The surface this binder covers is mostly helical, a patch of hydrophobic side chains and lysines bordered by a strand and a loop. It belongs to a Nudix hydrolase domain-containing protein from Candidatus Magasanikbacteria, and the binder is a nanobody. Every structure and outcome here comes from computation, not measurement.

Target sequence: MKNDDKKIYLGVYGIFIQNEKILVIKKARGPYTGQYDLPGGGLNFDENVEDALKREFVEETNAVIKETNLIGINEYRCQYKKEDGKMKDFHHLGIYYKVDITVENLKTSPDGQDSNGALFVDIKDLNSKNTSPIAFGMILKAYTLSSTTKSTTENN

Starting nanobody: QVQLVESGGGSVQAGGSLRLSCAASGNLSRYFALGWFRQGPGKEREGVASILQLNRATYYTDSVKGRFTISQDNAKNTIYLQMNSLKPEDTAMYFCAGPGLGIFDELDPSSYKYWGRGTQVTVSS

Folding the sequences together gives this model.
Amino acid sequence: MKNDDKKIYLGVYGIFIQNEKILVIKKARGPYTGQYDLPGGGLNFDENVEDALKREFVEETNAVIKETNLIGINEYRCQYKKEDGKMKDFHHLGIYYKVDITVENLKTSPDGQDSNGALFVDIKDLNSKNTSPIAFGMILKAYTLSSTTKSTTENN
Amino acid sequence: QVQLVESGGGSVQAGGSLRLSCAASGNLSRYFALGWFRQGPGKEREGVASILQLNRATYYTDSVKGRFTISQDNAKNTIYLQMNSLKPEDTAMYFCAGPGLGIFDELDPSSYKYWGRGTQVTVSS
Repeated sequence: MKNDDKKIYLGVYGIFIQNEKILVIKKARGPYTGQYDLPGGGLNFDENVEDALKREFVEETNAVIKETNLIGINEYRCQYKKEDGKMKDFHHLGIYYKVDITVENLKTSPDGQDSNGALFVDIKDLNSKNTSPIAFGMILKAYTLSSTTKSTTENN
Repeated sequence: QVQLVESGGGSVQAGGSLRLSCAASGNLSRYFALGWFRQGPGKEREGVASILQLNRATYYTDSVKGRFTISQDNAKNTIYLQMNSLKPEDTAMYFCAGPGLGIFDELDPSSYKYWGRGTQVTVSS
């Protein structure tokens, strides 16, 4: 039983920001509909990282990636106690790219399995409550890198 | 390695005001978020206020809303916490912090990696 609950999840994600809007997917239906996440997901065994990212973007958004620029890696690890008293480790490792895309017909319907569709949202409307928390910091990092001259003003 | 140094703490009567400062050894504009945290006697560290580079969005814990204001002065490479209408419950060691990897929540200490040494605030009744 020891370590049976340990799992490493590796995902690859893309951040497209244009005109102060960001491409996101909505989580599937349920009482928490409307939560945002980045397009992306896990790798198939025989995929390169960027190939997996391109596949996930088409599958989730109908967008075709034209260019990728690595932003970095984010990770989150926690332990929590299960009902039987055993500790379960969780480790999420994400690889994050800034992407350029083309898209003709954004996939806005919930026809995806775990996605309630893709949309553009005003990036200033994102927060840690309505956005995947592991992705949120990377979104902010990507925005800060692309907007450095404007984001350095101290107007409160 | 970023060094964060807090100052401006001290003793004050209830109802008074203090302004905390946090200076950084590196360029503050490189951090997508900066926050103030506090730890009272025998308590866990808790979020007080944070500021994001995205539109300078600010976040406050409920107990300080309307009384505390976080701000950032990039020319001086400093963030501030203006604390008004201070209460004895605000007595704590105050820390400024910058984010690390992992889950990012604006006011969760576990989202922050780079910490100052703290400055003490004592509010007497």

Numbering runs sequentially along each chain, with no antibody scheme. At the start, the binder's F32 in CDR1, L52 and L54 in CDR2, and F104 in CDR3 gather around target L140, while other CDR3 residues reach the strand at N74 and the loop at S128. Each variant is built on the current lead and compared with it, beginning with this design.

What happens with L54F, which enlarges a CDR2 leucine resting against target I123, K124, L140 and Y143? The variant is a poorer predicted binder and is dropped. It has no reliable modelled pose, so we can only suspect that the rigid ring fits this spot less well.

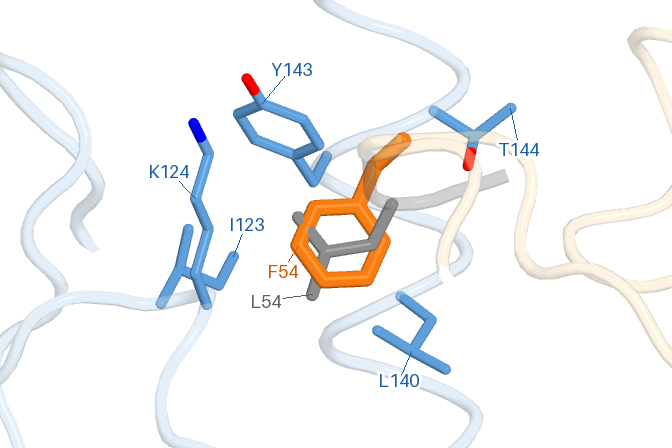
L54F near target I123, K124, L140 and Y143, with the old side chain gray, the new one orange and target residues blue. Each close-up shows one of several predicted models, with close polar atoms joined by dashes; the description keeps to bonds found in a majority of the models.

The binder's F32 lies against target G137, L140 and K141, so how does F32M fare? Predicted affinity is far lower, and phenylalanine stays. No trustworthy pose emerges, but a glycine leaves a flat spot on a helix, which a ring may cover better than a flexible methionine.

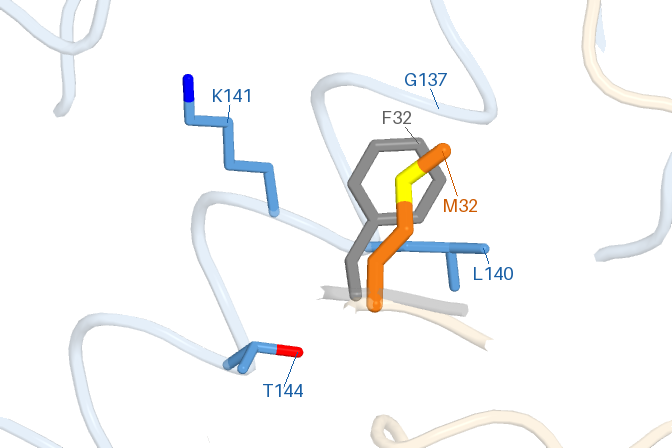
F32M beside target G137, L140, K141 and T144.

What about Y59M with E106I, where the binder's Y59 grazes target L126 and N127 and its E106 hydrogen-bonds to target S128, backbone included? The pair is far inferior by the score and is discarded. The pose is uncertain. Isoleucine's side chain cannot form those hydrogen bonds, a plausible cost, but this variant does not separate the edits.

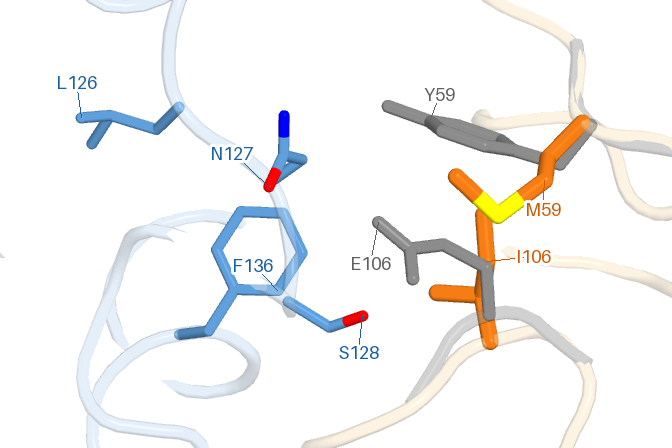
E106I and Y59M near target L126, N127, S128 and F136, with the variant laid onto the earlier design's pose.

In CDR3, G102 makes a backbone hydrogen bond to target N74, and D105 leans on target S128. What follows from G102D with D105Y? Predicted affinity is about the same, so the current lead stands. Both new residues keep the old contacts, while the binder's F32 and F104 lose touch with target G137. The added atoms seem to find little new to hold.

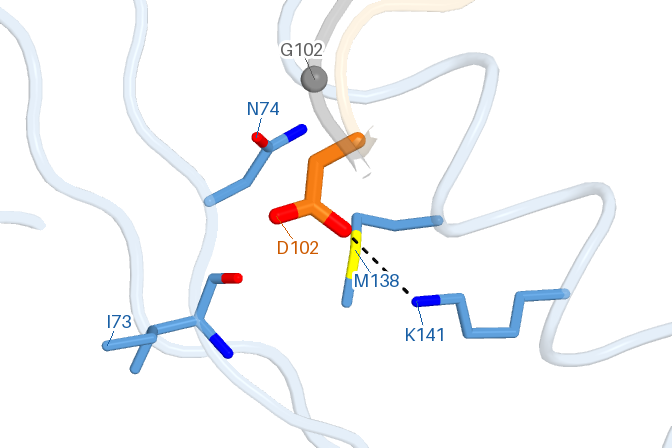
G102D near target I73, N74, M138 and K141, with the old binder laid onto the new pose.

Suppose L54R puts a charge in place of the leucine that meets target I123, K124, L140 and Y143. Which way does the prediction move? The variant is inferior by the score, and leucine remains. Again there is no dependable pose. Since both a ring and a long cation do worse, this site may prefer a modest aliphatic side chain.

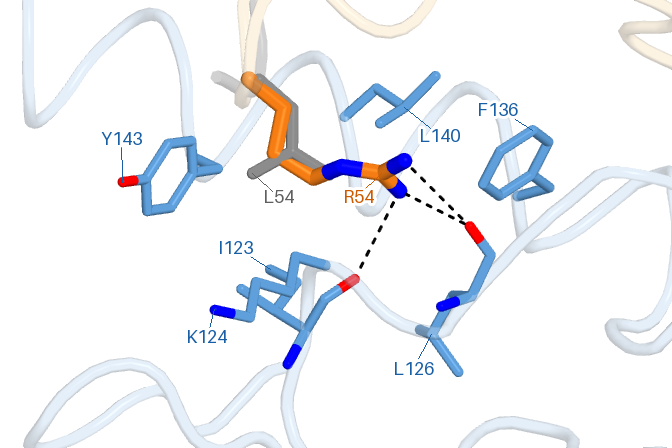
L54R among target I123, K124, L126, F136, L140 and Y143.

The binder's I103 touches target Y76, P133 and I134. What does trimming it with I103A do? Predicted affinity is higher, and this variant becomes the current lead. Alanine still meets Y76 and P133 but gives up I134. The contacts do not explain the gain, though a smaller side chain might let CDR3 settle with less strain.

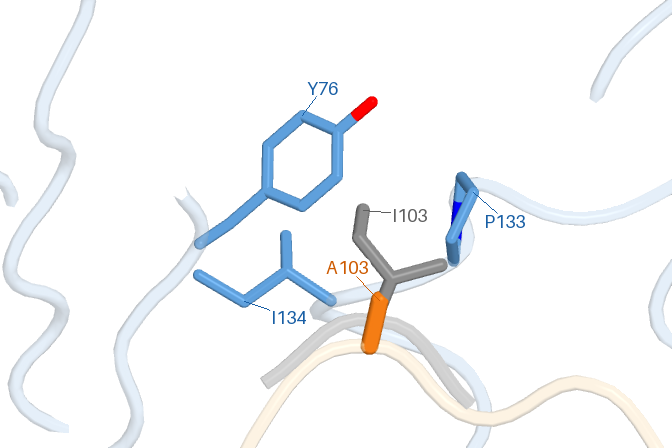
I103A beside target Y76, P133 and I134.

In this design, N55 of CDR2 only brushes target K124. How does N55L compare? It is a better predicted binder and is carried forward with I103A. The new leucine rests on target I123 and Y143, while the neighboring binder residue L54 lets go of target I123 and L140. A nonpolar side chain probably suits this hydrophobic patch better than an amide, which is costly to take out of water.

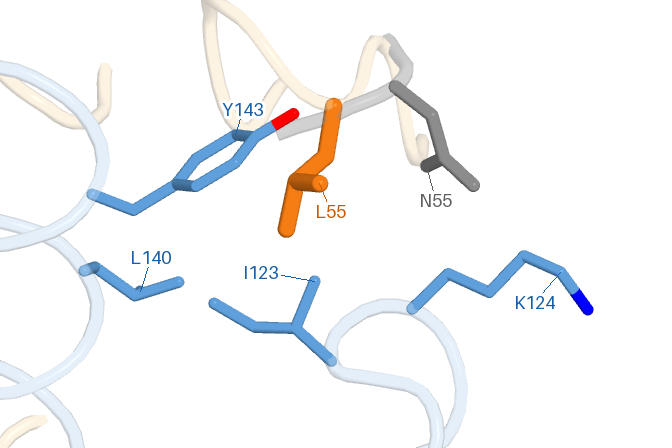
N55L among target I123, K124, L140 and Y143.

The binder's S29 skims target T144 and T148. Its F104 lies on target F136, G137 and L140 and shares a backbone-to-backbone hydrogen bond with P133. What comes of S29I with F104W? This is a much poorer predicted binder, and neither edit is kept. I29 now contacts target T148, and binder R30 reaches target L145, but W104 retains only F136 and L140. The larger ring may lift the loop away from P133 and G137, although the paired edits leave the cause open.

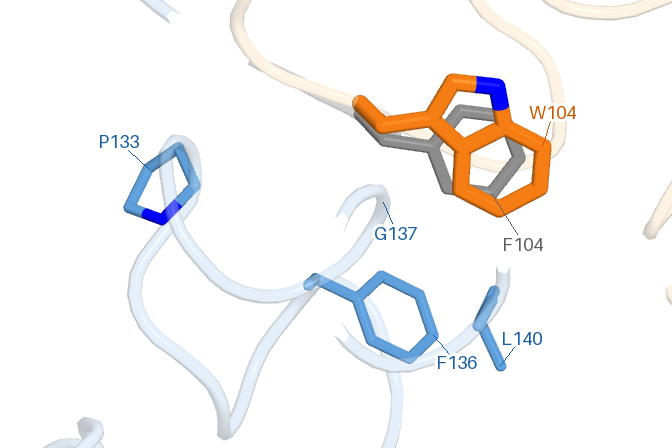
F104W beside target P133, F136, G137 and L140.

What if G102Y puts a large ring on the glycine that hydrogen-bonds to target N74? Predicted affinity is lower, so glycine stays. The bond survives, the tyrosine meets target E75, and binder L101 gains its own backbone hydrogen bond to N74. These added contacts do not account for the decline; perhaps the loop pays a price to accommodate the ring.

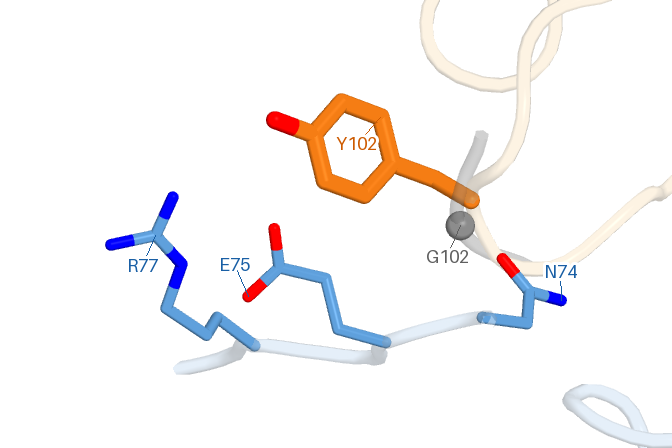
G102Y near target N74, E75 and R77.

The binder's E106 hydrogen-bonds to target S128 and now also lies against F136. How does the shorter, still polar E106T do? It is inferior by the score and is set aside. Threonine makes no lasting contact with the target, and binder F104 loses both its bond to P133 and its contact with G137. Threonine is probably too short to span the gap.

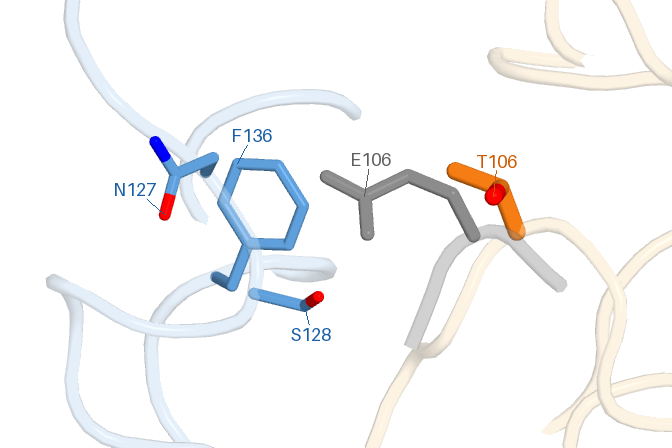
E106T near target N127, S128 and F136.

And if E106Y replaces that same glutamate, together with L101I at a binder leucine that only grazes target I73 and N74? The variant is about level by the score, leaving the current lead in place. Y106 keeps the hydrogen bond to the S128 backbone and touches S128 and F136, while I101 settles against N74. Binder L54 gains target S147, and binder D105 trades its packing on S128 for a hydrogen bond, but F104 loses its links to P133 and G137. Gains and losses may cancel, with tyrosine apparently long enough to reach the target loop.

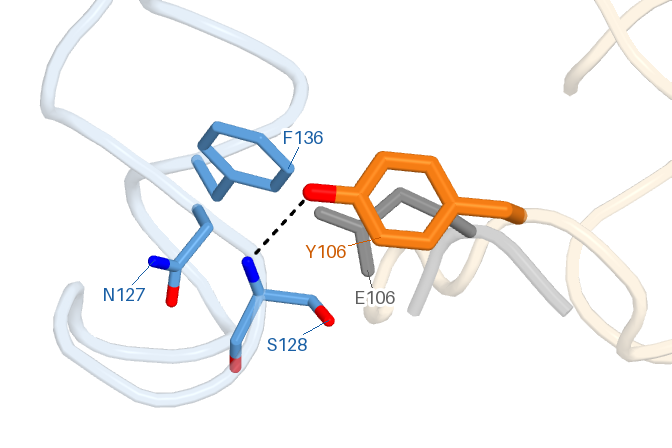
E106Y near target N127, S128 and F136.

What does L101D do, placing an acid where leucine lightly touches target I73 and N74? Predicted affinity is essentially unchanged, and the edit is not adopted. Aspartate makes only glancing contact with target N74 and K141. This position seems too peripheral for its chemistry to matter much.

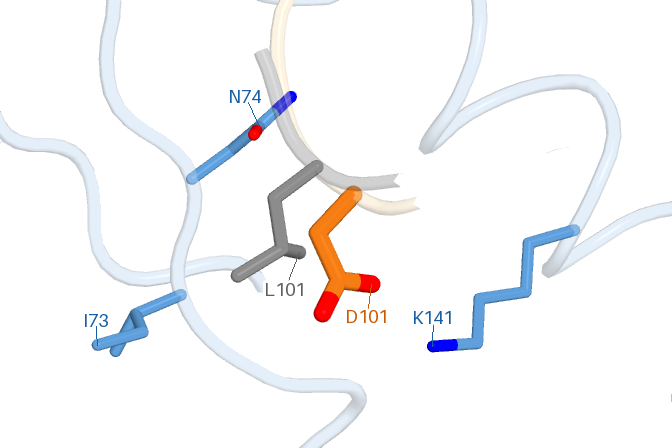
L101D near target I73, N74 and K141.

Return to the binder's F104, bonded to target P133 and spread over F136, G137 and L140. What is the effect of F104L alone? Predicted affinity is far lower, and phenylalanine is retained. Leucine touches only F136, and the backbone bond is gone. Binder L52 and L55 pick up target F136 and L140 respectively, while D105 and E106 no longer press against target S128. Since leucine and tryptophan both lose P133 and G137, the site appears to need phenylalanine's shape as well as its hydrophobicity.

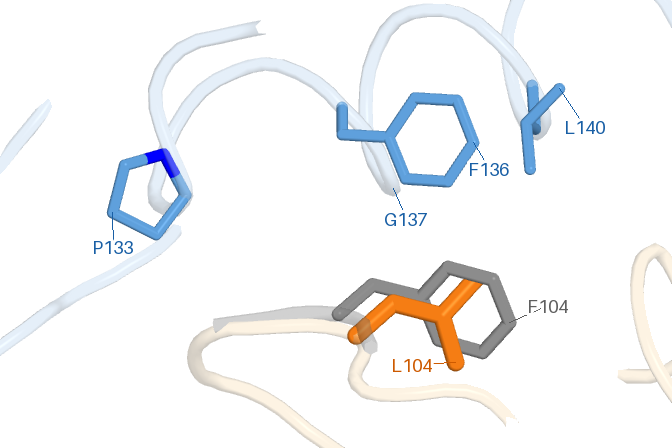
F104L beside target P133, F136, G137 and L140.

How about F32Y with A57I, changing the ring over target G137, L140 and K141 along with a CDR2 alanine that has no stable target contact? The variant is superior by the score and becomes the current lead. Y32 keeps the same partners, and I57 reaches target K124, plausibly along the lysine's hydrocarbon stem. The benefit could come from that contact, from the new hydroxyl or from both, as neither edit is tested alone.

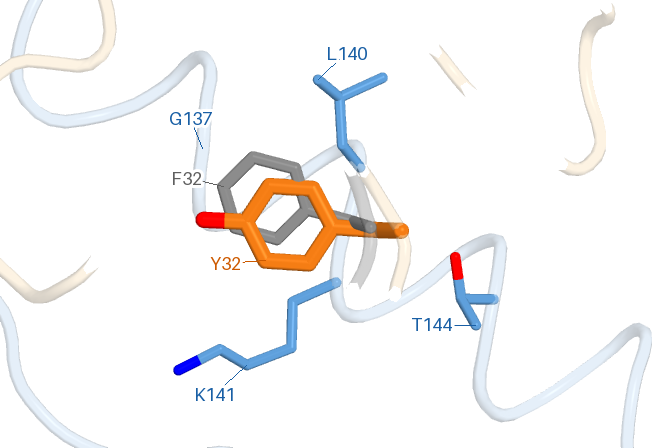
F32Y beside target G137, L140, K141 and T144.

On this new background, the binder's G102 still hydrogen-bonds to target N74. What does G102Y do here? It is again a poorer predicted binder and is rejected. Tyrosine meets target E75, but this time its bond to N74 is lost. Binder L101 gains one, and L55 slips off target K124. Aspartate is tolerated here in a paired variant, so the trouble is more likely the bulky ring than a strict need for glycine.

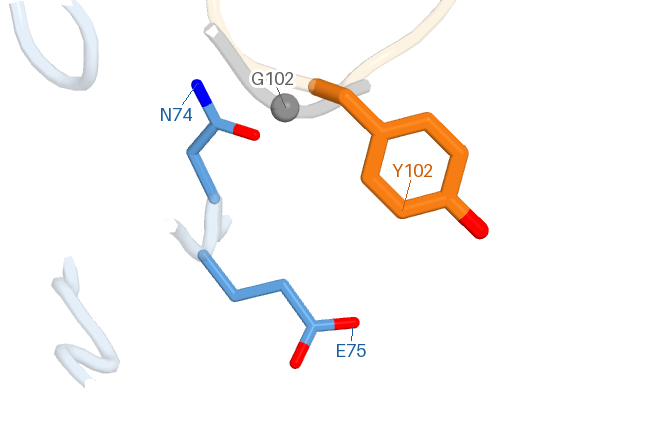
G102Y near target N74 and E75.

What does E106I do by itself, replacing the glutamate that touches and hydrogen-bonds to target S128? The variant is far inferior by the score, so glutamate stays. Isoleucine finds no consistent contact with the target. Like threonine, it is short and branched, and it also lacks a polar group. This suggests that E106I could have been enough to cause the earlier decline alongside Y59M.

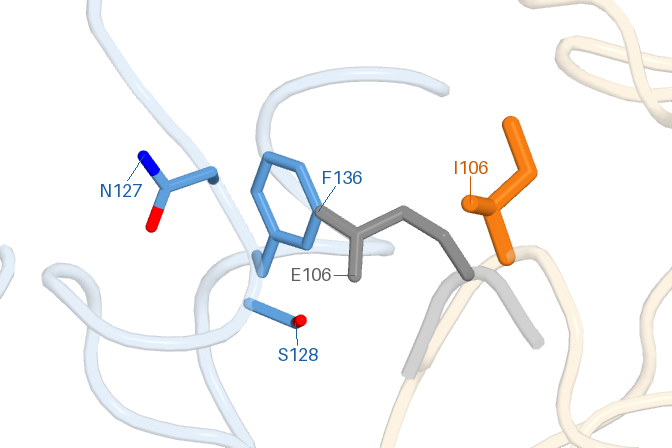
E106I near target N127, S128 and F136.

The best design overall carries F32Y, N55L, A57I and I103A. It is a far better predicted binder than the starting nanobody, although confidence in its modelled interface is only moderate.

Final sequence: QVQLVESGGGSVQAGGSLRLSCAASGNLSRYYALGWFRQGPGKEREGVASILQLLRITYYTDSVKGRFTISQDNAKNTIYLQMNSLKPEDTAMYFCAGPGLGAFDELDPSSYKYWGRGTQVTVSS

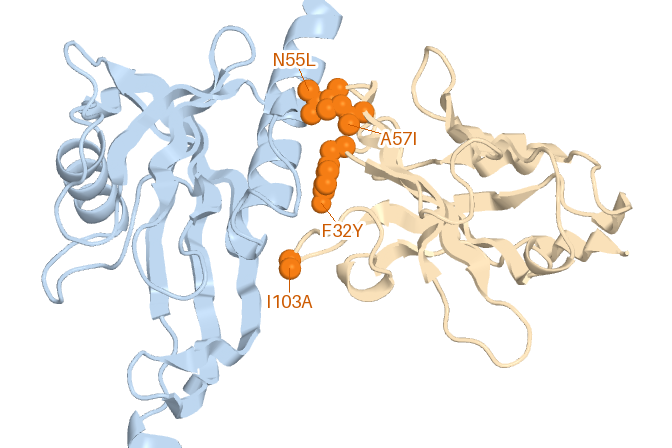
The whole final complex, with the target pale blue, the binder pale orange and the side chains that differ from the start as orange spheres.

What, then, does this target want from a binder? The predictions favor aromatic rings over target G137 and L140: phenylalanine at binder position 104, with its backbone bond to P133, and phenylalanine or tyrosine at 32. In CDR2 they favor aliphatic side chains, with leucines at 52, 54 and 55, and possibly isoleucine at 57, covering the patch around target I123, K124, L140 and Y143. In CDR3 they favor a small residue at 103, little bulk at 102, and a long hydrogen-bonding side chain such as glutamate at 106 to reach target S128, while 101 and perhaps 105 are more forgiving. They disfavor methionine at 32, phenylalanine or arginine at 54, tyrosine at 102, leucine and probably tryptophan at 104, and short branched residues at 106.